# Substitutions in a minibinder for pyridoxine 5'-phosphate synthase

The target is pyridoxine 5'-phosphate synthase from the Bacteroidota/Chlorobiota group.

Target sequence: MNSLLLQVMSTAIIIFDEKNTEPNAMRLSVNIDHIATLRNARNEFDPDPVEAALIAEKSGAAGIVCHLREDRRHIRDLDLERLRQAVTTKLDLEMAMTQEMQEIALKTKPELVTLVPEKREELTTEGGFDITRHYKTLAEFIKPLNDASIAVSIFIEPEQNAIDLAKKAGADIVELHTGIYSLKKTDEEREKELEKIRHAALFAKTLGLSVVAGHGLNYRNAASFSRIMQIEEVSIGHAIIARAAFTGLEAAVKEMLQLLRREA

Starting binder: MPFLDGNDPEARDLYMEAMGADLSEDLTEQGGPEALDLFSPDVPDDDVAAAPDRYEAETLEQLLDFRRYRRRLARLRAR

Predicted starting complex, target first:
């Protein structure tokens, strides 16, 4: 068993579980990109993505996600520098597979990098990273990050071939794409997609990967994931920020955590 | 947190405007300027959810959520 390695790569996650004697809860990472989007649209200091990150952590988030895009549409380079200094749980930097972003990651030293597509050529039809198309360069890209003790997650479709290639390329984590699930309207269709995700998560665990899920999760659909024990964490952004405009950010984060609790 | 503490009613309008602009960039990158027709209240949510597969599922989910947010805000203003 590689529990020590998992603890090193996901320390905040493991620490949270070890301190809690109540029924296990799925961990939440909060993506604060839309705080930065709103700040940019206002052309002011508020709302500050760093302040949002600290509130999310205080409210129970196990990690903070931000995406530094090549066009800097959400967070900007100074935001990332400030987030690195402020975040205490874990910083997950979402980024494209480019030399510029690799250099930024090596300088910033986030606990985790999540590779996401930004260009159409990097996408599957469903919206995940097209790992089959880019496999040869992916392993070379990941190695310097691993050598620097930065864990690597890849945002991929919940399919066995993609998961196998992610492991072989050196990923530590797979983030399973939940976007198709999020569009389903009937209980039957949702359960079918959940079962597909559950099987993918089980397969990833057999390869020693950590499994997280994200994209499209919200207050109407996230609770169903608490039943999938192989998924350790979910990453949620826009839904929380949208809710915060009505309730405040602390309440929005706490309400999502409540939905994610597992029953013993 | 100031601005997003739940006590500023104008923050909801500003959030909707910022998110609409942000979604517009994603939609036009994926489907060109005609993709913006999906914002129309005359397009049913079912048609948005079934839009051509050139749109990312997450973008369509966010658009559906934006459309629900817009309806919620309109109801609050009508009171």
């Amino acid at each position: 068993m590689n529990s020590l390695l998992l603890q090193v790569m996901s320390t905040a996650i493991i620490i949270f579980d070890e301190k809690n004697t109540e029924p296990n809860a799925m961990r939440l990472s909060v993506n604060i990109d839309h705080i930065a989007t709103l700040r940019n649209a206002r052309n002011e200091f508020d709302p500050d993505p760093v302040e949002a990150a600290l509130i999310a952590e205080k409210s129970g988030a196990a990690g903070i996600v931000c995406h530094l895009r090549e066009d800097r549409r959400h967070i900007r380079d100074l935001d990332l520098e400030r987030l690195r200094q402020a975040v205490t749980t874990k910083l997950d930097l979402e980024m494209a597979m480019t030399q510029e972003m690799q250099e930024i990651a090596l300088k910033t030293k986030p606990e985790l990098v999540t590779l996401v597509p930004e260009k159409r050529e990097e996408l599957t039809t469903e919206g995940g990273f097209d790992i089959t198309r880019h496999y040869k360069t992916l392993a070379e890209f990941i190695k310097p990050l691993n050598d620097a003790s930065i864990a690597v997650s890849i945002f991929i479709e919940p399919e066995q071939n993609a998961i196998d290639l992610a492991k072989k390329a050196g990923a530590d984590i797979v983030e399973l794409h939940t976007g198709i699930y999020s569009l389903k309207k009937t209980d039957e269709e949702r359960e079918k997609e959940l079962e597909k995700i559950r099987h993918a998560a089980l397969f990833a665990k057999t390869l020693g990967l950590s499994v997280v899920a994200g994209h499209g999760l919200n207050y109407r659909n996230a609770a169903s994931f608490s039943r999938i024990m192989q998924i350790e964490e979910v990453s949620i952004g826009h839904a929380i920020i949208a809710r915060a405009a009505f309730t405040g950010l602390e309440a929005a984060v706490k309400e999502m955590l409540q939905l994610l609790r597992r029953e013993a | 947190m100031p601005f997003l503490d739940g006590n500023d009613p104008e923050a909801r309008d500003l959030y909707m405007e910022a998110m609409g602009a942000d979604l517009s960039e994603d939609l036009t990158e994926q489907g060109g300027p005609e993709a913006l027709d999906l914002f129309s209240p005359d397009v049913p949510d079912d048609d948005v959810a079934a839009a051509p597969d050139r749109y990312e599922a997450e973008t369509l989910e966010q658009l559906l959520d934006f459309r629900r947010y817009r309806r919620r805000l309109a109801r609050l203003r009508a009171r």

All structures and binding effects described here are predicted by computation, and none is measured at the bench.

## 1. F3D, L4F and D5N

What happens when the binder's N-terminal loop takes F3D, L4F and D5N together? Predicted affinity falls, so the starting binder remains the parent, the design to beat.

Binder F3 lies against target L38, R42 and P47, whereas aspartate finds no lasting partner. The new F4 reaches target I35, L38, A244 and A245 but lacks L4's backbone hydrogen bond to target L249. N5, like D5, only grazes the surface. Losing the ring at position 3 is a plausible cost, though no substitution is tested alone.

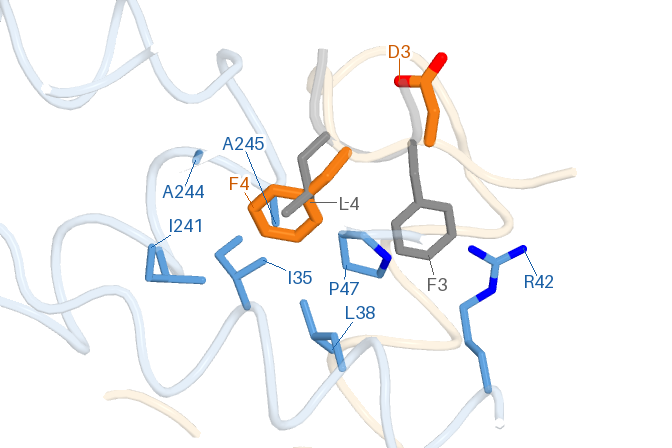
F3D and L4F beside target I35, L38, R42, P47 and A245, with old side chains gray, new ones orange and target residues blue. These views use one predicted model apiece and draw its polar contacts as dashes; the text follows the consensus of the predictions, so the two can differ.

## 2. G6I

How does the same loop respond to G6I? This candidate ranks worse than the parent.

Glycine skims target A244 and F246 through G248, while isoleucine settles against F246. Binder F3 gains contacts, but binder M1 leaves target P47, A52 and I55. The branched side chain may buy its contact by rearranging the loop.

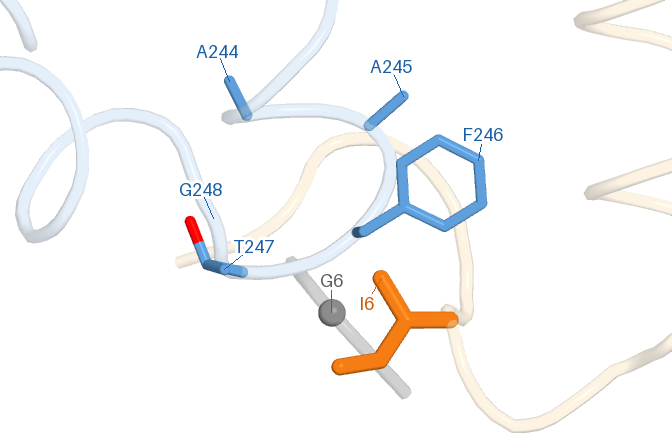
G6I beside target A244 through G248.

## 3. G6N

And a polar residue there, G6N? It too is expected to reduce affinity.

Asparagine meets target T247, and the backbone hydrogen bond from binder L4 to target L249 disappears. Since both replacements add a contact yet rank lower, the loop may depend on glycine's small size or backbone freedom.

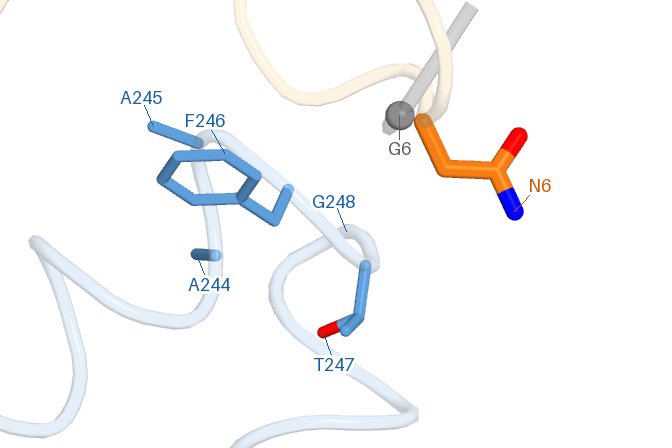
G6N beside target A244 through G248.

## 4. M1R, R12F and L76A

What comes of combining M1R, R12F and L76A? Predicted affinity is about unchanged, and the parent stays.

At the binder's N-terminus, R1 forms a salt bridge with target E51 but gives up methionine's contacts with P47, A52 and I55. In helix 1, F12 lies against target A242, A245 and F246, without arginine's hydrogen bond to the A245 backbone. In helix 4, A76 loses leucine's contact with target F246. Gains and losses may cancel.

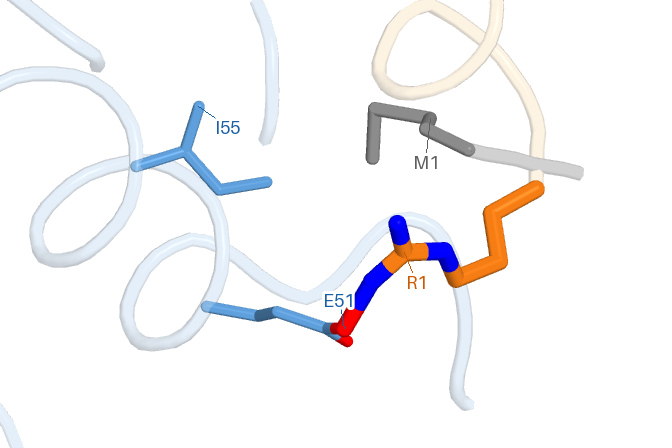
M1R near target E51 and I55, with the old binder laid onto the new pose.

## 5. R12F

What does R12F do alone? It is computed to be unfavorable.

The ring keeps contact with target F246 but loses both the packing and the hydrogen bond at A245, and binder M1 sheds contacts too. Phenylalanine's side chain cannot donate that bond, so the accompanying substitutions may have offset its loss in the previous candidate.

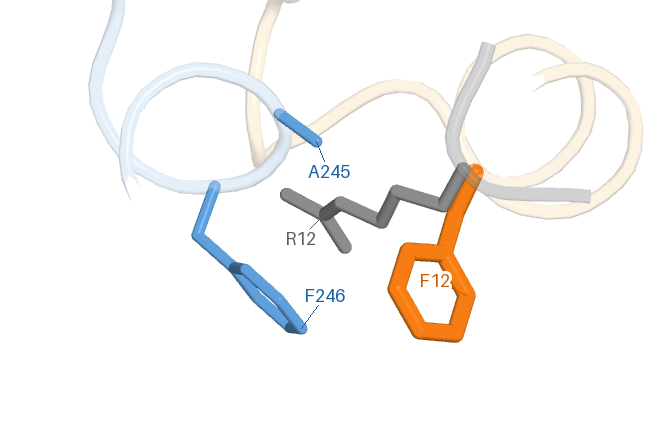
R12F beside target A245 and F246.

## 6. L64F

How does a larger hydrophobic residue in helix 4, L64F, fare? Predicted affinity falls sharply.

Leucine only brushes target L183, and phenylalanine rests against it. Meanwhile the N-terminal contacts reshuffle, with binder M1 losing target A52 and I55, and binder F3 losing target R42. The ring might shift how the binder sits, but the contacts do not explain so large a drop.

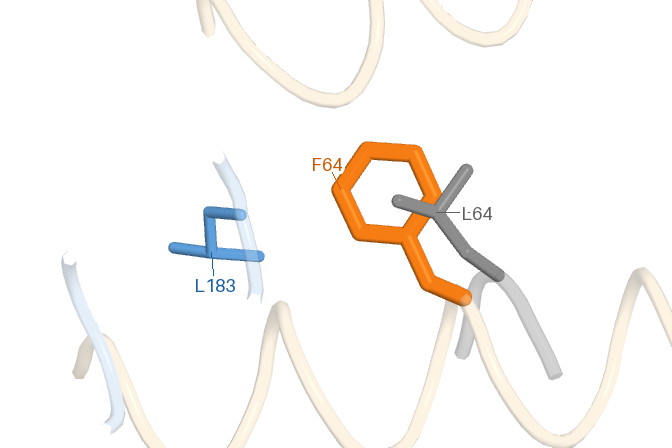
L64F beside target L183.

## 7. A57N

What about A57N, earlier in that helix? The substitution is expected to hurt binding.

Alanine nestles against target G179, I180 and L183. Asparagine leaves that patch and makes only glancing contact with target T125 and E126, suggesting that a larger, polar group fits poorly where the methyl sits.

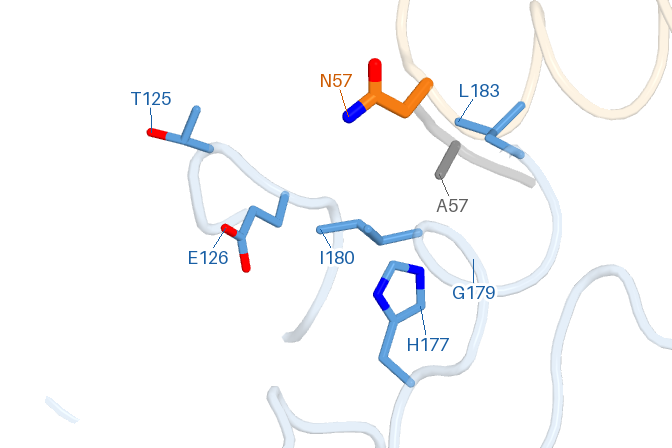
A57N with target T125, E126, G179, I180 and L183.

## 8. R68E

Suppose R68E reverses a charge in helix 4: what follows? The candidate ranks about level with the parent and is not kept.

Binder R68 lies against target R220, positive beside positive. Glutamate removes that repulsion but scarcely reaches R220 and forms no salt bridge. The relief may be balanced by lost packing.

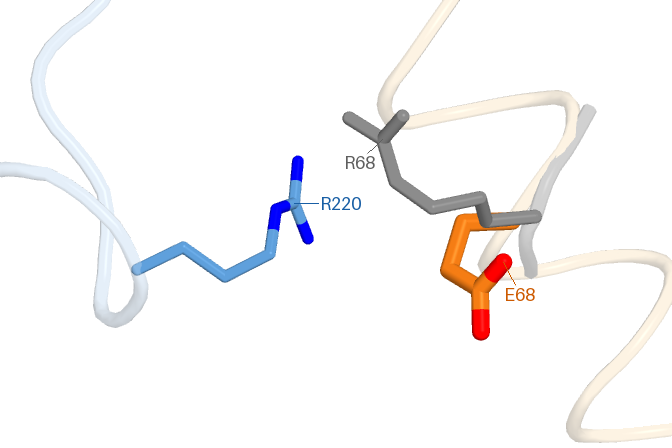
R68E beside target R220.

## 9. D65E

What does one extra methylene in helix 4, D65E, do? Predicted affinity rises, and this candidate becomes the parent.

Both acids form a salt bridge with target R220 and touch target H238, while binder D46 loses its bridge to target K185. The longer side chain may reach R220 with less strain, though the contacts alone do not explain the gain.

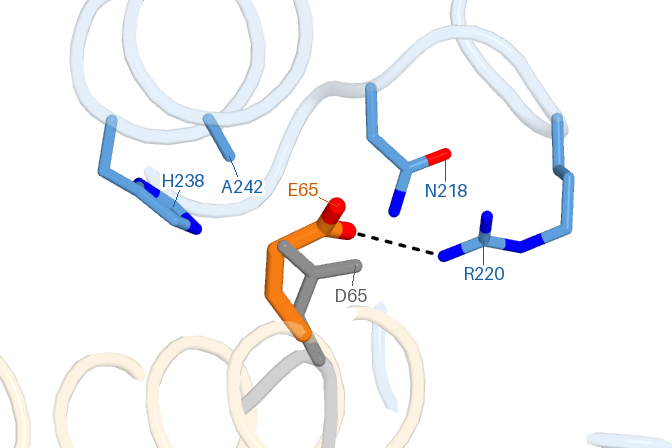
D65E with target N218, R220, H238 and A242.

## 10. M19H

With E65 in place, how does M19H in helix 1 compare? It ranks far worse.

In the parent, methionine lies across target H34, T37 and L38. The candidate cannot be placed reliably on the target, so its contacts are unknown. A rigid, polar ring may be a poor substitute for a flexible, nonpolar chain here.

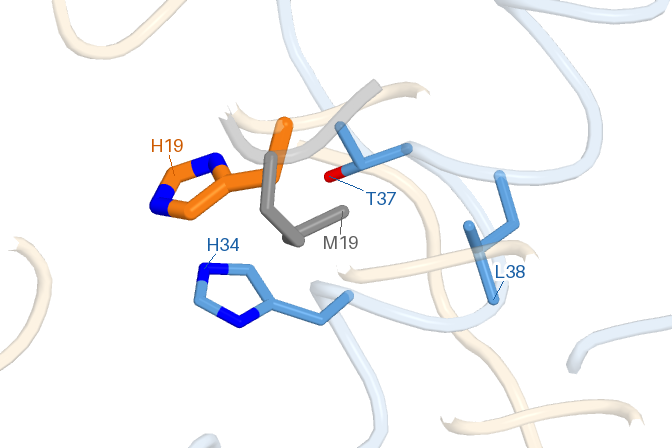
M19H near target H34, T37 and L38, with the variant laid onto the parent's pose.

## 11. R68D

What if position 68 takes the shorter acid, R68D? This is computed to be strongly unfavorable.

Arginine's contact with target R220 gives way to a complex too uncertain to interpret. Charge alone is an unlikely cause, since R68E is neutral in the earlier parent. Aspartate's weaker helix preference, or repulsion from the binder's new E65, could contribute.

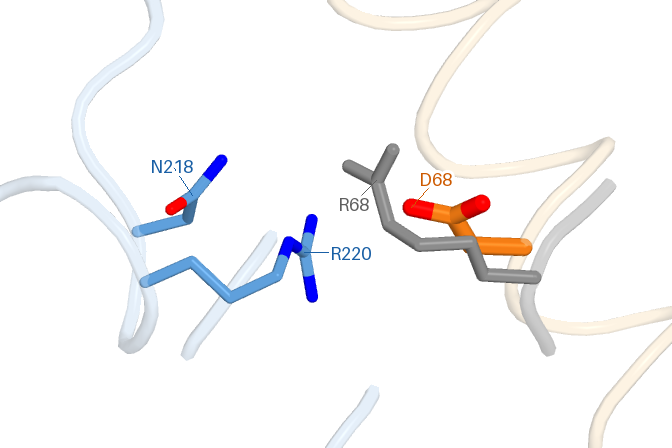
R68D near target N218 and R220, with the variant laid onto the parent's pose.

## 12. P2R

Back in the N-terminal loop, what is the effect of P2R? It is expected to enhance affinity, and joins D65E in the parent.

Proline hardly meets target E51, whereas arginine forms salt bridges with target D46 and E51. Binder F3 and L4 gain packing as binder M1 and Y15 lose some. Matching this acidic patch with a positive charge probably drives the gain.

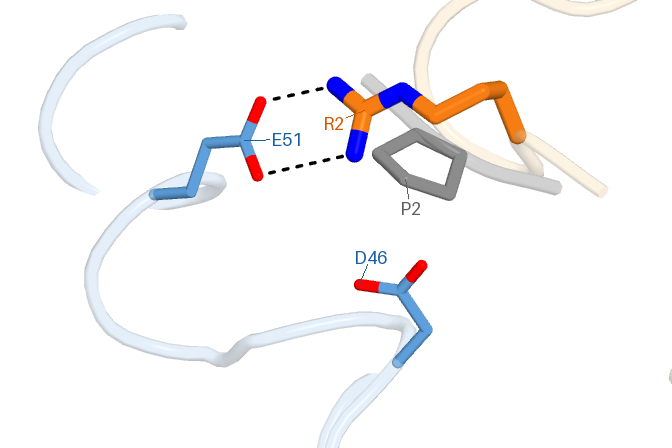
P2R beside target D46 and E51.

## 13. N7L

How does N7L, further along the loop, turn out? Predicted affinity drops steeply.

Binder N7 makes a backbone-to-backbone hydrogen bond with target F246, and the leucine candidate has no dependable placement. Leucine has the same backbone atoms, so asparagine may matter by favoring the loop shape that presents them.

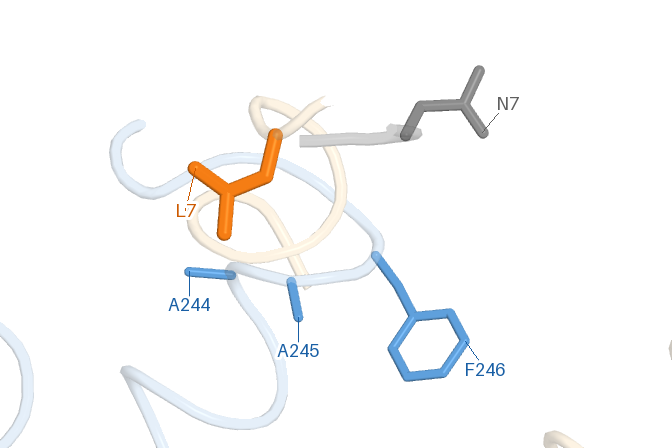
N7L near target A244, A245 and F246, with the variant laid onto the parent's pose.

## 14. D8T, D22N and E61A

What happens when D8T, D22N and E61A remove three acids at once? The candidate ranks better, and all three are kept.

In the loop, T8 brushes target A245, where D8 has no stable contact. In helix 1, N22 stays against target T37 and trades a salt bridge to target R73 for a hydrogen bond. In helix 4, A61 gives up glutamate's packing on target G216 and hydrogen bond to N218. Elsewhere, binder N7 gains a backbone hydrogen bond with target A245, while binder R2 loses its bridge to target D46. Burying less charge might help, but no single substitution can be credited.

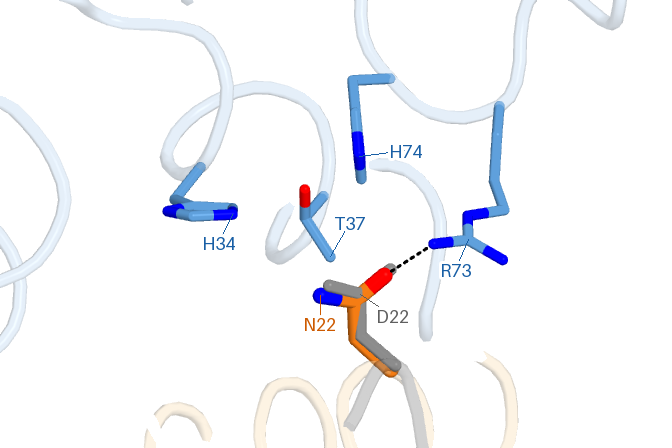
D22N with target H34, T37, R73 and H74.

## The resulting design

The best design carries P2R, D8T, D22N, E61A and D65E, and ranks far better than the start, with a confidently predicted interface.

Final sequence: MRFLDGNTPEARDLYMEAMGANLSEDLTEQGGPEALDLFSPDVPDDDVAAAPDRYEAETLAQLLEFRRYRRRLARLRAR

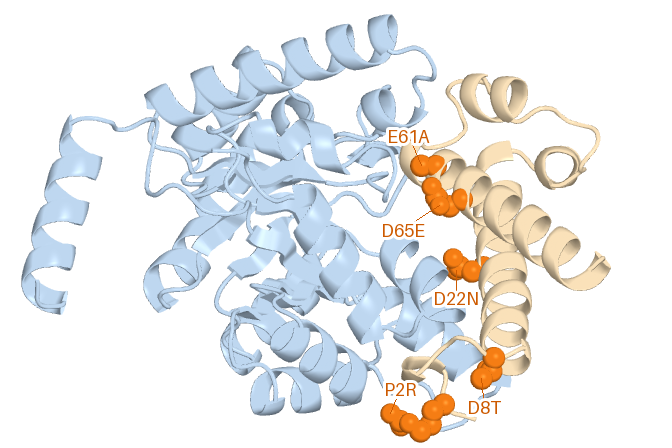
The final complex, with the target pale blue, the binder pale orange and side chains that differ from the start as orange spheres.

So what does this target want? In the binder's N-terminal loop, the predictions favor arginine at 2 facing target E51, hydrophobic F3 and L4 against the surface around target I35, P47 and L249, and glycine at 6 with asparagine at 7, probably for loop shape.

In helix 1 they favor R12 beside target A245 and F246, flexible M19 on target H34 and T37, and polar or acidic residues at 22, 25, 26 and 29 around target R73. In helix 4 they favor a small residue at 57 and glutamate at 65 for target R220, with binder Y69 and R72 covering target F246.

They disfavor added bulk at binder positions 6, 57 and 64, leucine at 7, phenylalanine alone at 12, histidine at 19 and aspartate at 68. An added contact is not enough to raise predicted affinity if the rest of the interface pays for it.